# Mutating a nanobody against Pseudaeromonas ZapC

Target, the cell division protein ZapC: MILLPDDQWRWCYDEGRDKLLLDLTDEMQFETAYQAKQLSPSARQSHPFSLEDASYYFHLLECIGELPFSEPERVQLVLNAIAFCRFGKPMMPQSWYFKEVGLQPQPPLLGEVFSLIAEQGHGDFLVIEPGDKASVCLFLGDRLPVAEDKCLRQSSVIKVMNNRLVPFHAVSRALMQLA

Starting binder, a 126-residue nanobody: QVQLVESGGGLVQAGGSLRLSCAASGRTSIIIAMGWFRQAPGKEREIVGAIRQGGGSTYYADSVRGRVTISRDYAQNTVYLQMNSLKPEDTAVYYCAAVGYFIIPGSDKAEQYVYWGQGTQVTVSS

The two are predicted to dock like this:
Amino acid sequence: MILLPDDQWRWCYDEGRDKLLLDLTDEMQFETAYQAKQLSPSARQSHPFSLEDASYYFHLLECIGELPFSEPERVQLVLNAIAFCRFGKPMMPQSWYFKEVGLQPQPPLLGEVFSLIAEQGHGDFLVIEPGDKASVCLFLGDRLPVAEDKCLRQSSVIKVMNNRLVPFHAVSRALMQLA
Amino acid sequence: QVQLVESGGGLVQAGGSLRLSCAASGRTSIIIAMGWFRQAPGKEREIVGAIRQGGGSTYYADSVRGRVTISRDYAQNTVYLQMNSLKPEDTAVYYCAAVGYFIIPGSDKAEQYVYWGQGTQVTVSS
């Protein structure tokens, strides 16, 4: 069941849960993954779900539409991505968790999916704020241990230098060169 | 570290269909993509298509586009190649390949490695 944006949707902050929420129609709420400490002060105010938010909603759904997620999972991932795009605090890169790849990086596009390689495994990430040298990425998987005391969970956000991003194009090109 | 075993090859009539399987075993957590290649007698090995393990994104060579589908089973570490509307020129040994990363000890870098299966014969009769 595809959830369609409504002009009554509003962002609001729940002080008791310490979470950013999206009020939907019919007394339904979506609880985002993010707490005030991750968000700008403006997140504490009520905001409409704008036309720009709706544009991102459909764009990002298309970007991850071929990935093996259920419809509810895709909606949750996309709403969290929009929430952080709109209200996230500026971040510093934390690239040391991930291995460099030997390619000259190109800036990614909003909604592109990349792999990041950590010591104990890899995971796929959605680019939610591309940058010339570093990009903000949202984790798509369930769990990715990146250090002894740090594990990324679904919708965790991290900023990394672009030389950690492994695009599918680079992987498929490597396979083709072996033919 | 990673072993790939193809199965499902055989003899099939032109216009028919065949499904190849590639089972990965060993240190499969390092695999980020898998692909299919083929080599006909007297020809160079060519890519058929590939699939990203984490995201499911696919690539298909122009020569087979629209006639093949790559899919995967995460629980079984298995990738499938469904081939339809087969032609005699599809006759070849089909190889599974995987791309993974090796973490370089003491470094913040990783090296790309490619693993190969032993191949399975597909013969399309006219």

Numbering runs sequentially along each chain, without an antibody scheme. All structures and binding effects here were computed rather than measured, and may be mistaken.

In the starting model, the nanobody's CDR3 lay against ZapC's Lys99–Val101 loop, CDR2 met the Ser115 and Asp124 strands, and CDR1 reached His122. Framework and CDR3 residues covered the helical stretch around ZapC's Leu175 and Leu178. Each candidate was made from, and compared with, the best design so far, called the template.

## Candidate 1

Ser57→Asn/Tyr101→Ser/Gln112→Ser gave a much poorer predicted binder, with no reliable placement on ZapC. The binder's Ser57 and Gln112 had only grazed the target, whereas Tyr101 in CDR3 had rested against ZapC's Val101, Ile117 and Val166. Serine is too small and polar to cover that hydrophobic patch, which makes it the likeliest culprit, though it was not tested alone.

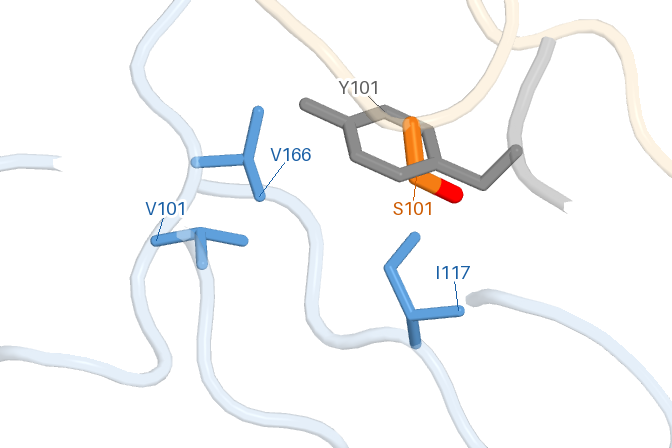
Tyr101→Ser laid onto the template's pose by ZapC's Val101, Ile117 and Val166, with the old side chain gray, the new one orange and target residues blue. Dashes in these pictures mark polar contacts in a single prediction; a bond that most other predictions lack is treated as absent in the text.

## Candidate 2

Ile32→Val/Tyr101→Pro was predicted to destabilize the complex. The nanobody docked differently: Val32 met ZapC's Glu31 instead of His122, while Pro101 lay against Phe30 and Gln76 and formed a backbone hydrogen bond with Glu31. Losing the aromatic ring and constraining CDR3 may have spoiled the original fit, although the shorter residue 32 could also have contributed.

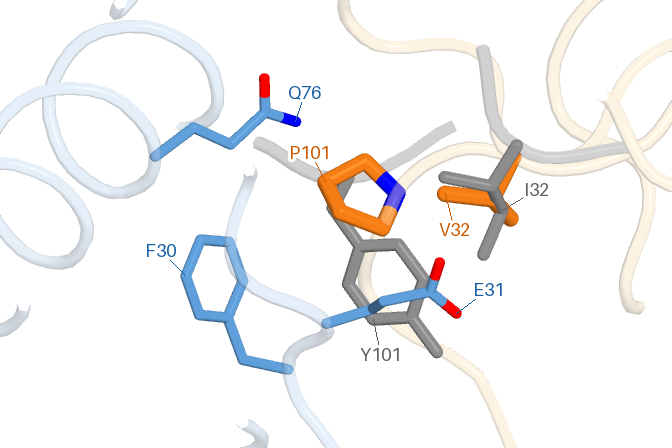
Ile32→Val/Tyr101→Pro near ZapC's Phe30, Glu31 and Gln76, with the old binder laid onto the new pose.

## Candidate 3

Ser107→Arg alone made predicted binding far poorer and left the docking uncertain. This CDR3 serine had hydrogen-bonded to ZapC's Lys99 through its backbone, which arginine could in principle also do. Repulsion from the lysine or a disturbed loop is possible, but the contacts did not settle it.

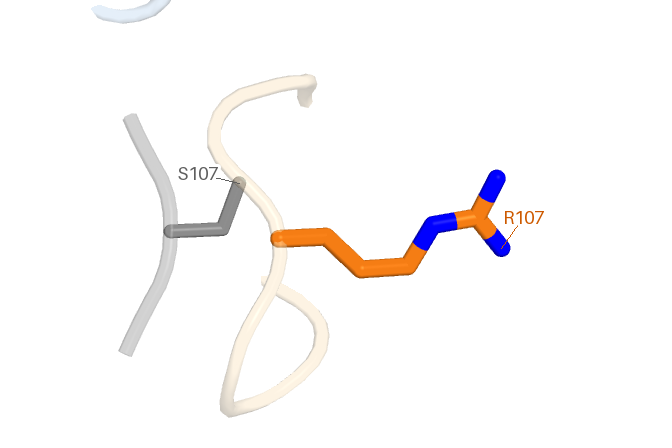
Ser107→Arg, with no target residue close enough to draw.

## Candidate 4

With Ile32→Thr/Ala50→Ser/Ile51→Arg, the complex was predicted to be strongly destabilized, and no convincing arrangement emerged. The binder's Ile32 had leaned on ZapC's His122, and Ala50 and Ile51 in CDR2 had brushed Phe168. All three replacements added polarity, probably a poor match for those rings. Residue 51 also usually faces a nanobody's core, where arginine would be hard to accommodate.

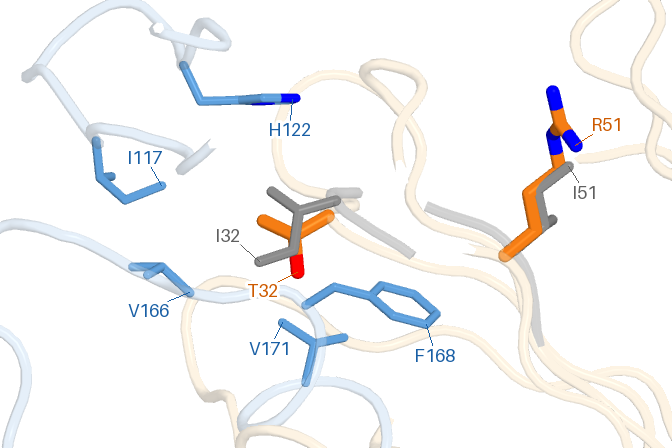
Ile32→Thr and Ile51→Arg laid onto the template's pose near ZapC's Ile117, His122 and Phe168.

## Candidate 5

Gly55→Val/Val114→Gln was a far poorer predicted binder and could not be placed with confidence. The backbone of Gly55 in CDR2 had hydrogen-bonded to ZapC's Asp124, and Val114 in CDR3 had sat against Leu175 and Leu178. Valine's branching may have strained the CDR2 turn, or polar glutamine may have suited the leucines badly.

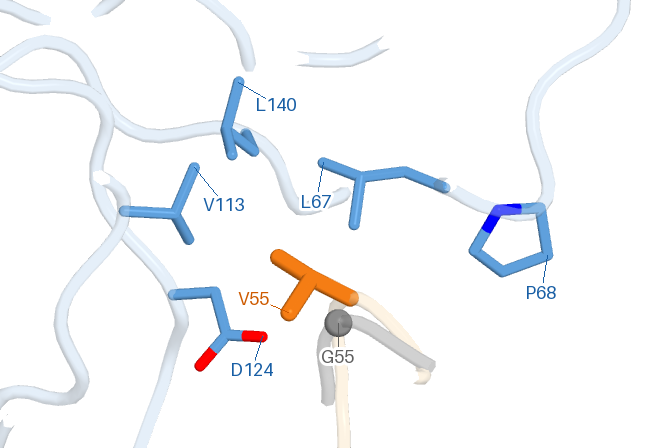
Gly55→Val laid onto the template's pose near ZapC's Leu67, Pro68, Asp124 and Leu140.

## Candidate 6

Arg52→Tyr/Gln53→Leu/Asp108→Thr sharply destabilized the predicted complex, leaving no trustworthy model of it. Arg52 in CDR2 had formed a salt bridge with ZapC's Asp124, hydrogen-bonded to Ser115 and the Val166 backbone, and lain against Phe114 and Phe168. Tyrosine cannot reproduce that charged network. In CDR3, Asp108 had paired with ZapC's Arg164, despite sitting near the like-charged Glu100, while Gln53 had made no lasting contact. Removing either salt bridge could have been costly.

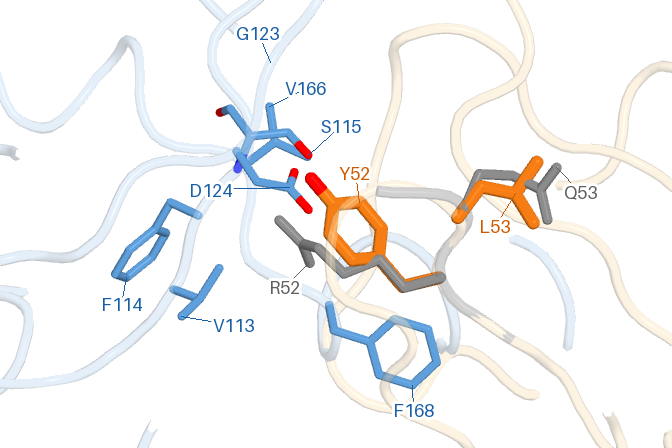
Arg52→Tyr and Gln53→Leu laid onto the template's pose near ZapC's Ser115, Asp124 and Phe168.

## Candidate 7

Gly54→Ser/Gly55→Leu/Phe102→Glu was a better predicted binder and became the template. Where Gly55 had offered a backbone hydrogen bond, Leu55 settled among ZapC's Pro68, Phe69, Asp124 and Leu140. Ser54 only skimmed His122 through Asp124, and residue 102 in CDR3 had no persistent partner before or after. The binder's Arg52 gained a hydrogen bond to ZapC's Phe168 backbone, while Ser107 lost its bond to Lys99.

Burying leucine in a largely nonpolar patch is the most plausible benefit, though the mutations were not separated. Unlike the valine in candidate 5, leucine branches away from the backbone and reaches farther.

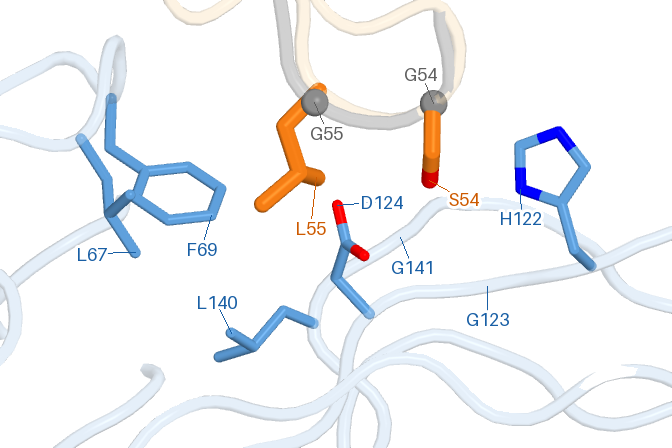
Gly54→Ser and Gly55→Leu near ZapC's Phe69, Asp124 and Leu140, with the old binder laid onto the new pose.

## Candidate 8

Thr28→Asn/Lys109→Arg was predicted to stabilize the complex, and both mutations were carried forward. Residue 28 in CDR1 stayed clear of the target. Arg109 in CDR3 grazed ZapC's Lys99 and Glu100 as lysine had, and now Gly102 too. The clearer change was elsewhere: the binder's Ile30 came to rest on ZapC's Ile117, Gly121 and His122, while Ile31 lost a backbone hydrogen bond to His122. The gain may therefore have come indirectly, through a shift in CDR1.

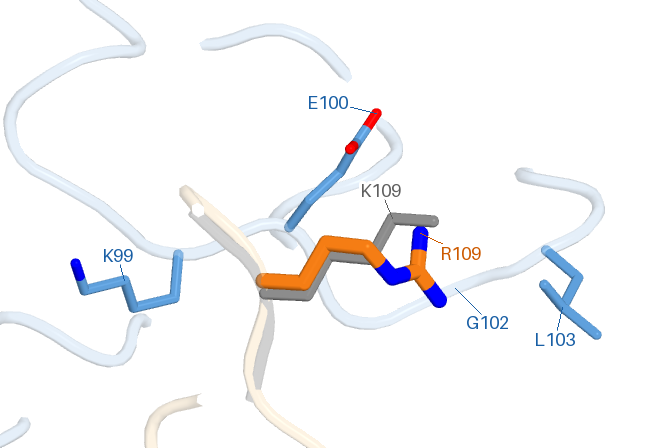
Lys109→Arg beside ZapC's Lys99, Glu100 and Gly102.

## Candidate 9

Gly35→Thr/Ser54→Thr produced a much poorer predicted binder, despite new contacts. Thr35, at the end of CDR1, pressed against ZapC's Leu175, which glycine had hardly reached. Thr54 kept serine's contact with His122 and added a hydrogen bond to Asp124. However, the binder's Ile30 left Gly121, Ile32 left Val171, and Arg52 lost its bond to the Phe168 backbone. Extra bulk at either position may have nudged the nanobody out of its fit.

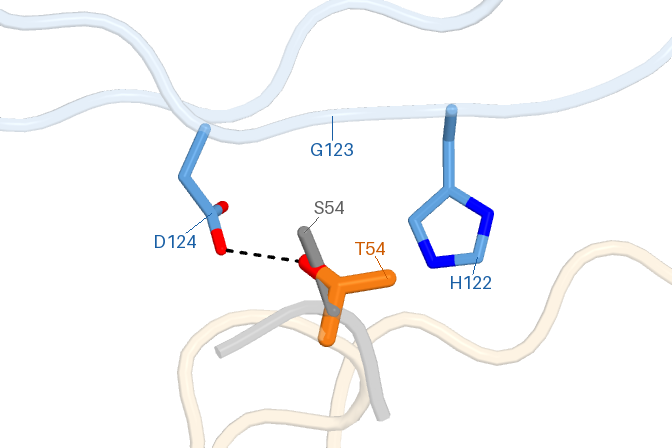
Ser54→Thr beside ZapC's His122, Gly123 and Asp124.

## Candidate 10

Ile30→Lys was predicted to destabilize the complex substantially. Lysine still touched ZapC's Ile117 and hydrogen-bonded to the Glu119 backbone, but gave up isoleucine's contacts with Gly121 and His122. The binder's Ser54 also came off His122. This single mutation suggested that a compact hydrophobic side chain here was worth more than an added hydrogen bond.

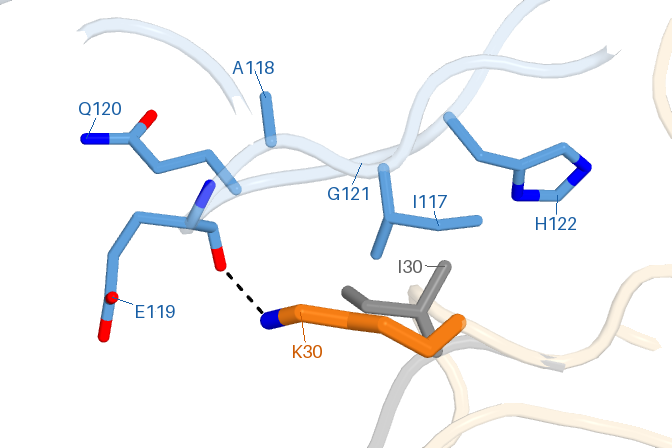
Ile30→Lys along ZapC's Ile117–His122 segment.

## Candidate 11

Predicted binding was far poorer with Leu55→Pro. By now the template's leucine contacted ZapC's Leu67, Pro68, Phe69, Asp124 and Leu140, whereas proline reached only Leu67 and Pro68. The binder's Ile32 also lost Ile117, and Ser54 lost His122. Proline was probably too short to fill the patch and may have distorted CDR2.

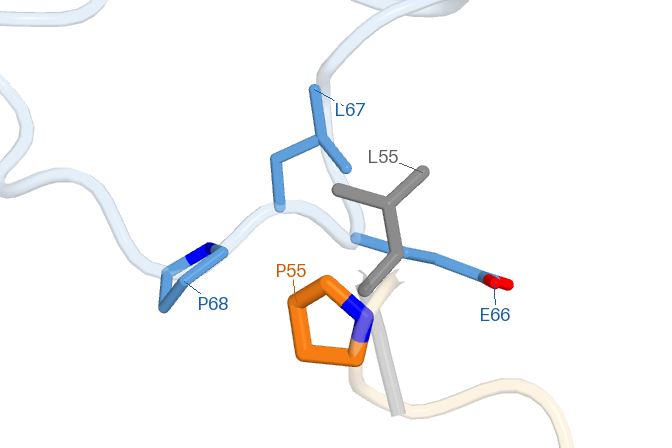
Leu55→Pro near ZapC's Glu66, Leu67 and Pro68, with the old binder laid onto the new pose.

## Candidate 12

Ile30→Pro/Leu55→Arg greatly destabilized the modelled complex. Of isoleucine's partners on ZapC, Pro30 retained only Ile117. Arg55 lay against Pro68 and Phe69 and hydrogen-bonded to the Pro68 backbone, but lost Leu67, Asp124 and Leu140. New hydrogen bonds from the binder's Ile31 backbone and Ser54 evidently did not compensate, perhaps because both hydrophobic anchors had been removed.

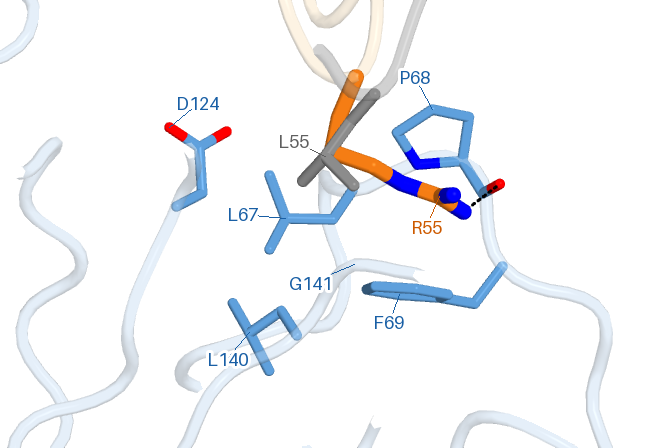
Leu55→Arg among ZapC's Leu67, Pro68, Phe69 and Leu140.

## Candidate 13

Tyr59→His left predicted binding essentially unchanged, and the template kept tyrosine. That CDR2 residue had rested on ZapC's Met176, whereas histidine found no stable partner, and the binder's Ile32 slipped off Ile117. Tyrosine's contact with the methionine therefore seemed to contribute little.

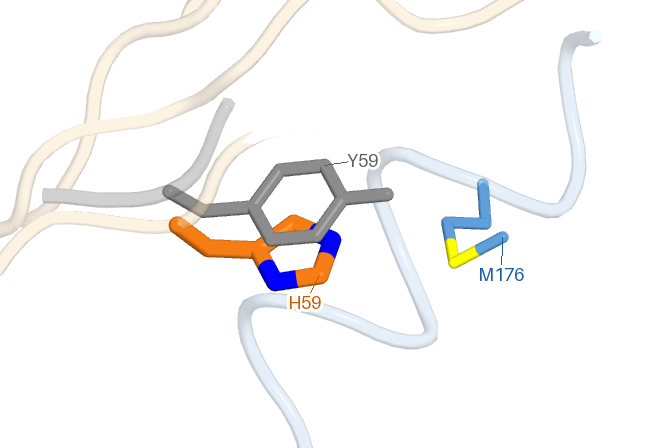
Tyr59→His near ZapC's Met176.

## Candidate 14

Tyr113→Lys yielded a better predicted binder, which took over as the template. Neither side chain at this CDR3 position made sustained contact with ZapC. The binder's Arg52 gained a hydrogen bond to the target's Ser172, so the loops may have settled slightly differently, but no direct contact explained the improvement.

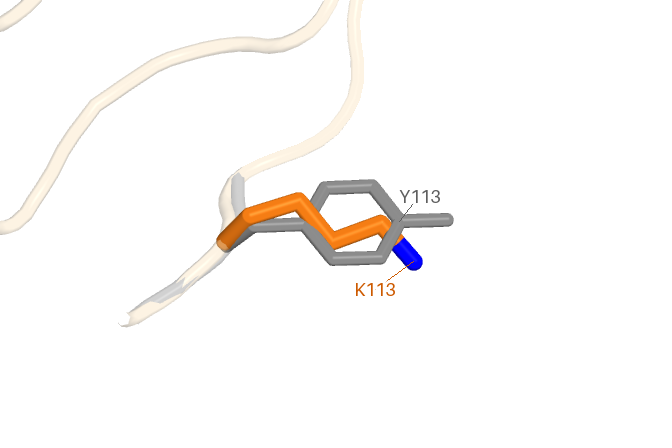
Tyr113→Lys, with no target residue near enough to draw.

## Candidate 15

Ile30→Glu/Tyr59→Ile was a poorer predicted binder. Glu30 abandoned the surface that isoleucine had covered, ZapC's Ile117 and Gln120 through His122, while Ile59 preserved the Met176 contact. The binder's framework Tyr74 lost its hydrogen bonds to His122, and Arg52 lost its bond to Ser172. Since position 59 had tolerated histidine, the charge at position 30 was the likelier cause.

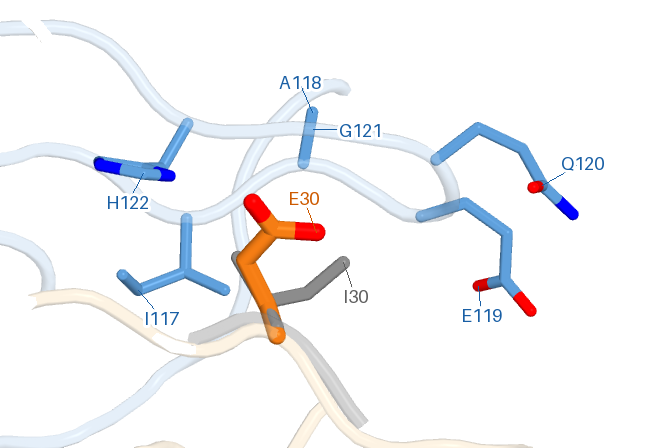
Ile30→Glu beside ZapC's Ile117–His122 segment.

## Candidate 16

Ile30→Tyr/Ser54→Tyr/Gly56→Leu was predicted to destabilize the complex severely, with no dependable docking. The binder's Ile30 and Ser54 had both touched ZapC's His122, and Gly56 had just reached Pro68. Enlarging all three probably crowded the site, although no single mutation could be blamed.

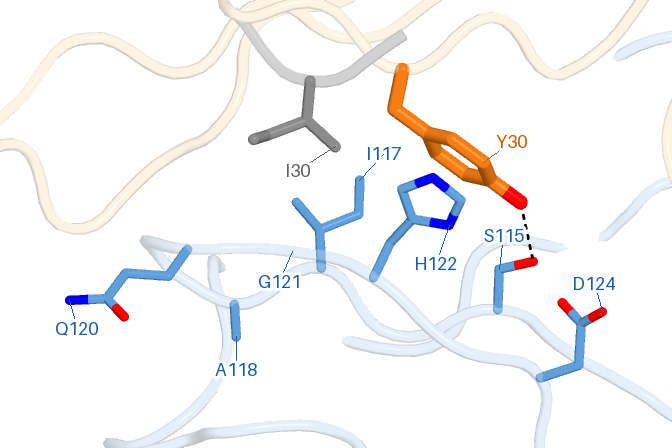
Ile30→Tyr laid onto the template's pose near ZapC's Ile117, Gly121 and His122.

## The final design

Candidate 14 was the best overall, a far better predicted binder than the start, with a confidently modelled interface. It carried Thr28→Asn/Gly54→Ser/Gly55→Leu/Phe102→Glu/Lys109→Arg/Tyr113→Lys.

Final sequence: QVQLVESGGGLVQAGGSLRLSCAASGRNSIIIAMGWFRQAPGKEREIVGAIRQSLGSTYYADSVRGRVTISRDYAQNTVYLQMNSLKPEDTAVYYCAAVGYEIIPGSDRAEQKVYWGQGTQVTVSS

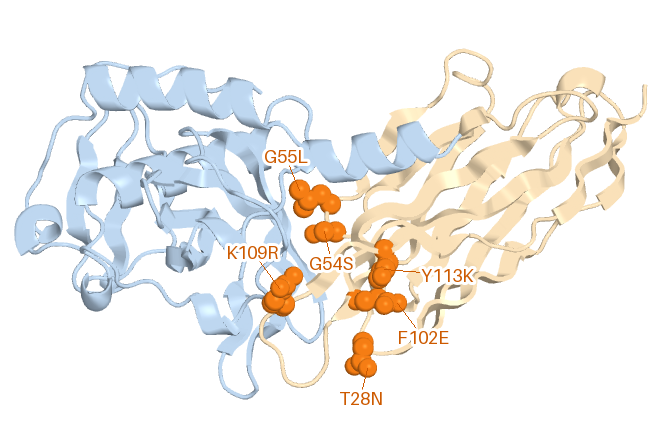
The whole final complex, with ZapC pale blue, the nanobody pale orange and side chains that differ from the start as orange spheres.

## What ZapC wants from a binder

The predictions favored well-fitted hydrophobic side chains around a charged anchor. Single mutations gave the clearest support to the binder's Ile30, against ZapC's Ile117–His122 segment, and Leu55, in the patch around Leu67, Phe69 and Leu140.

Other preferences rested on contacts and combined mutations. The models favored Arg52 as the anchor, pairing with ZapC's Asp124 and hydrogen-bonding to Ser115, Ser172 and the Phe168 backbone. They also favored aromatic Tyr101 over the target's Val101, Ile117 and Val166, and nonpolar Ile32 by His122 and Val171. The binder's Phe37, Val99, Val114 and Trp116 supplied hydrophobic cover for ZapC's Leu175 and Leu178. Its Tyr74 hydrogen-bonded to His122, and the backbones of Asp108 and Ala110 paired with that of Glu100.

On the binder, the predictions argued against charge or proline at 30 and 55, arginine at 107 and, less certainly, extra bulk at 35, 54 and 56. Position 59 looked more forgiving. New hydrogen bonds did not rescue predicted binding when they came at the expense of hydrophobic fit.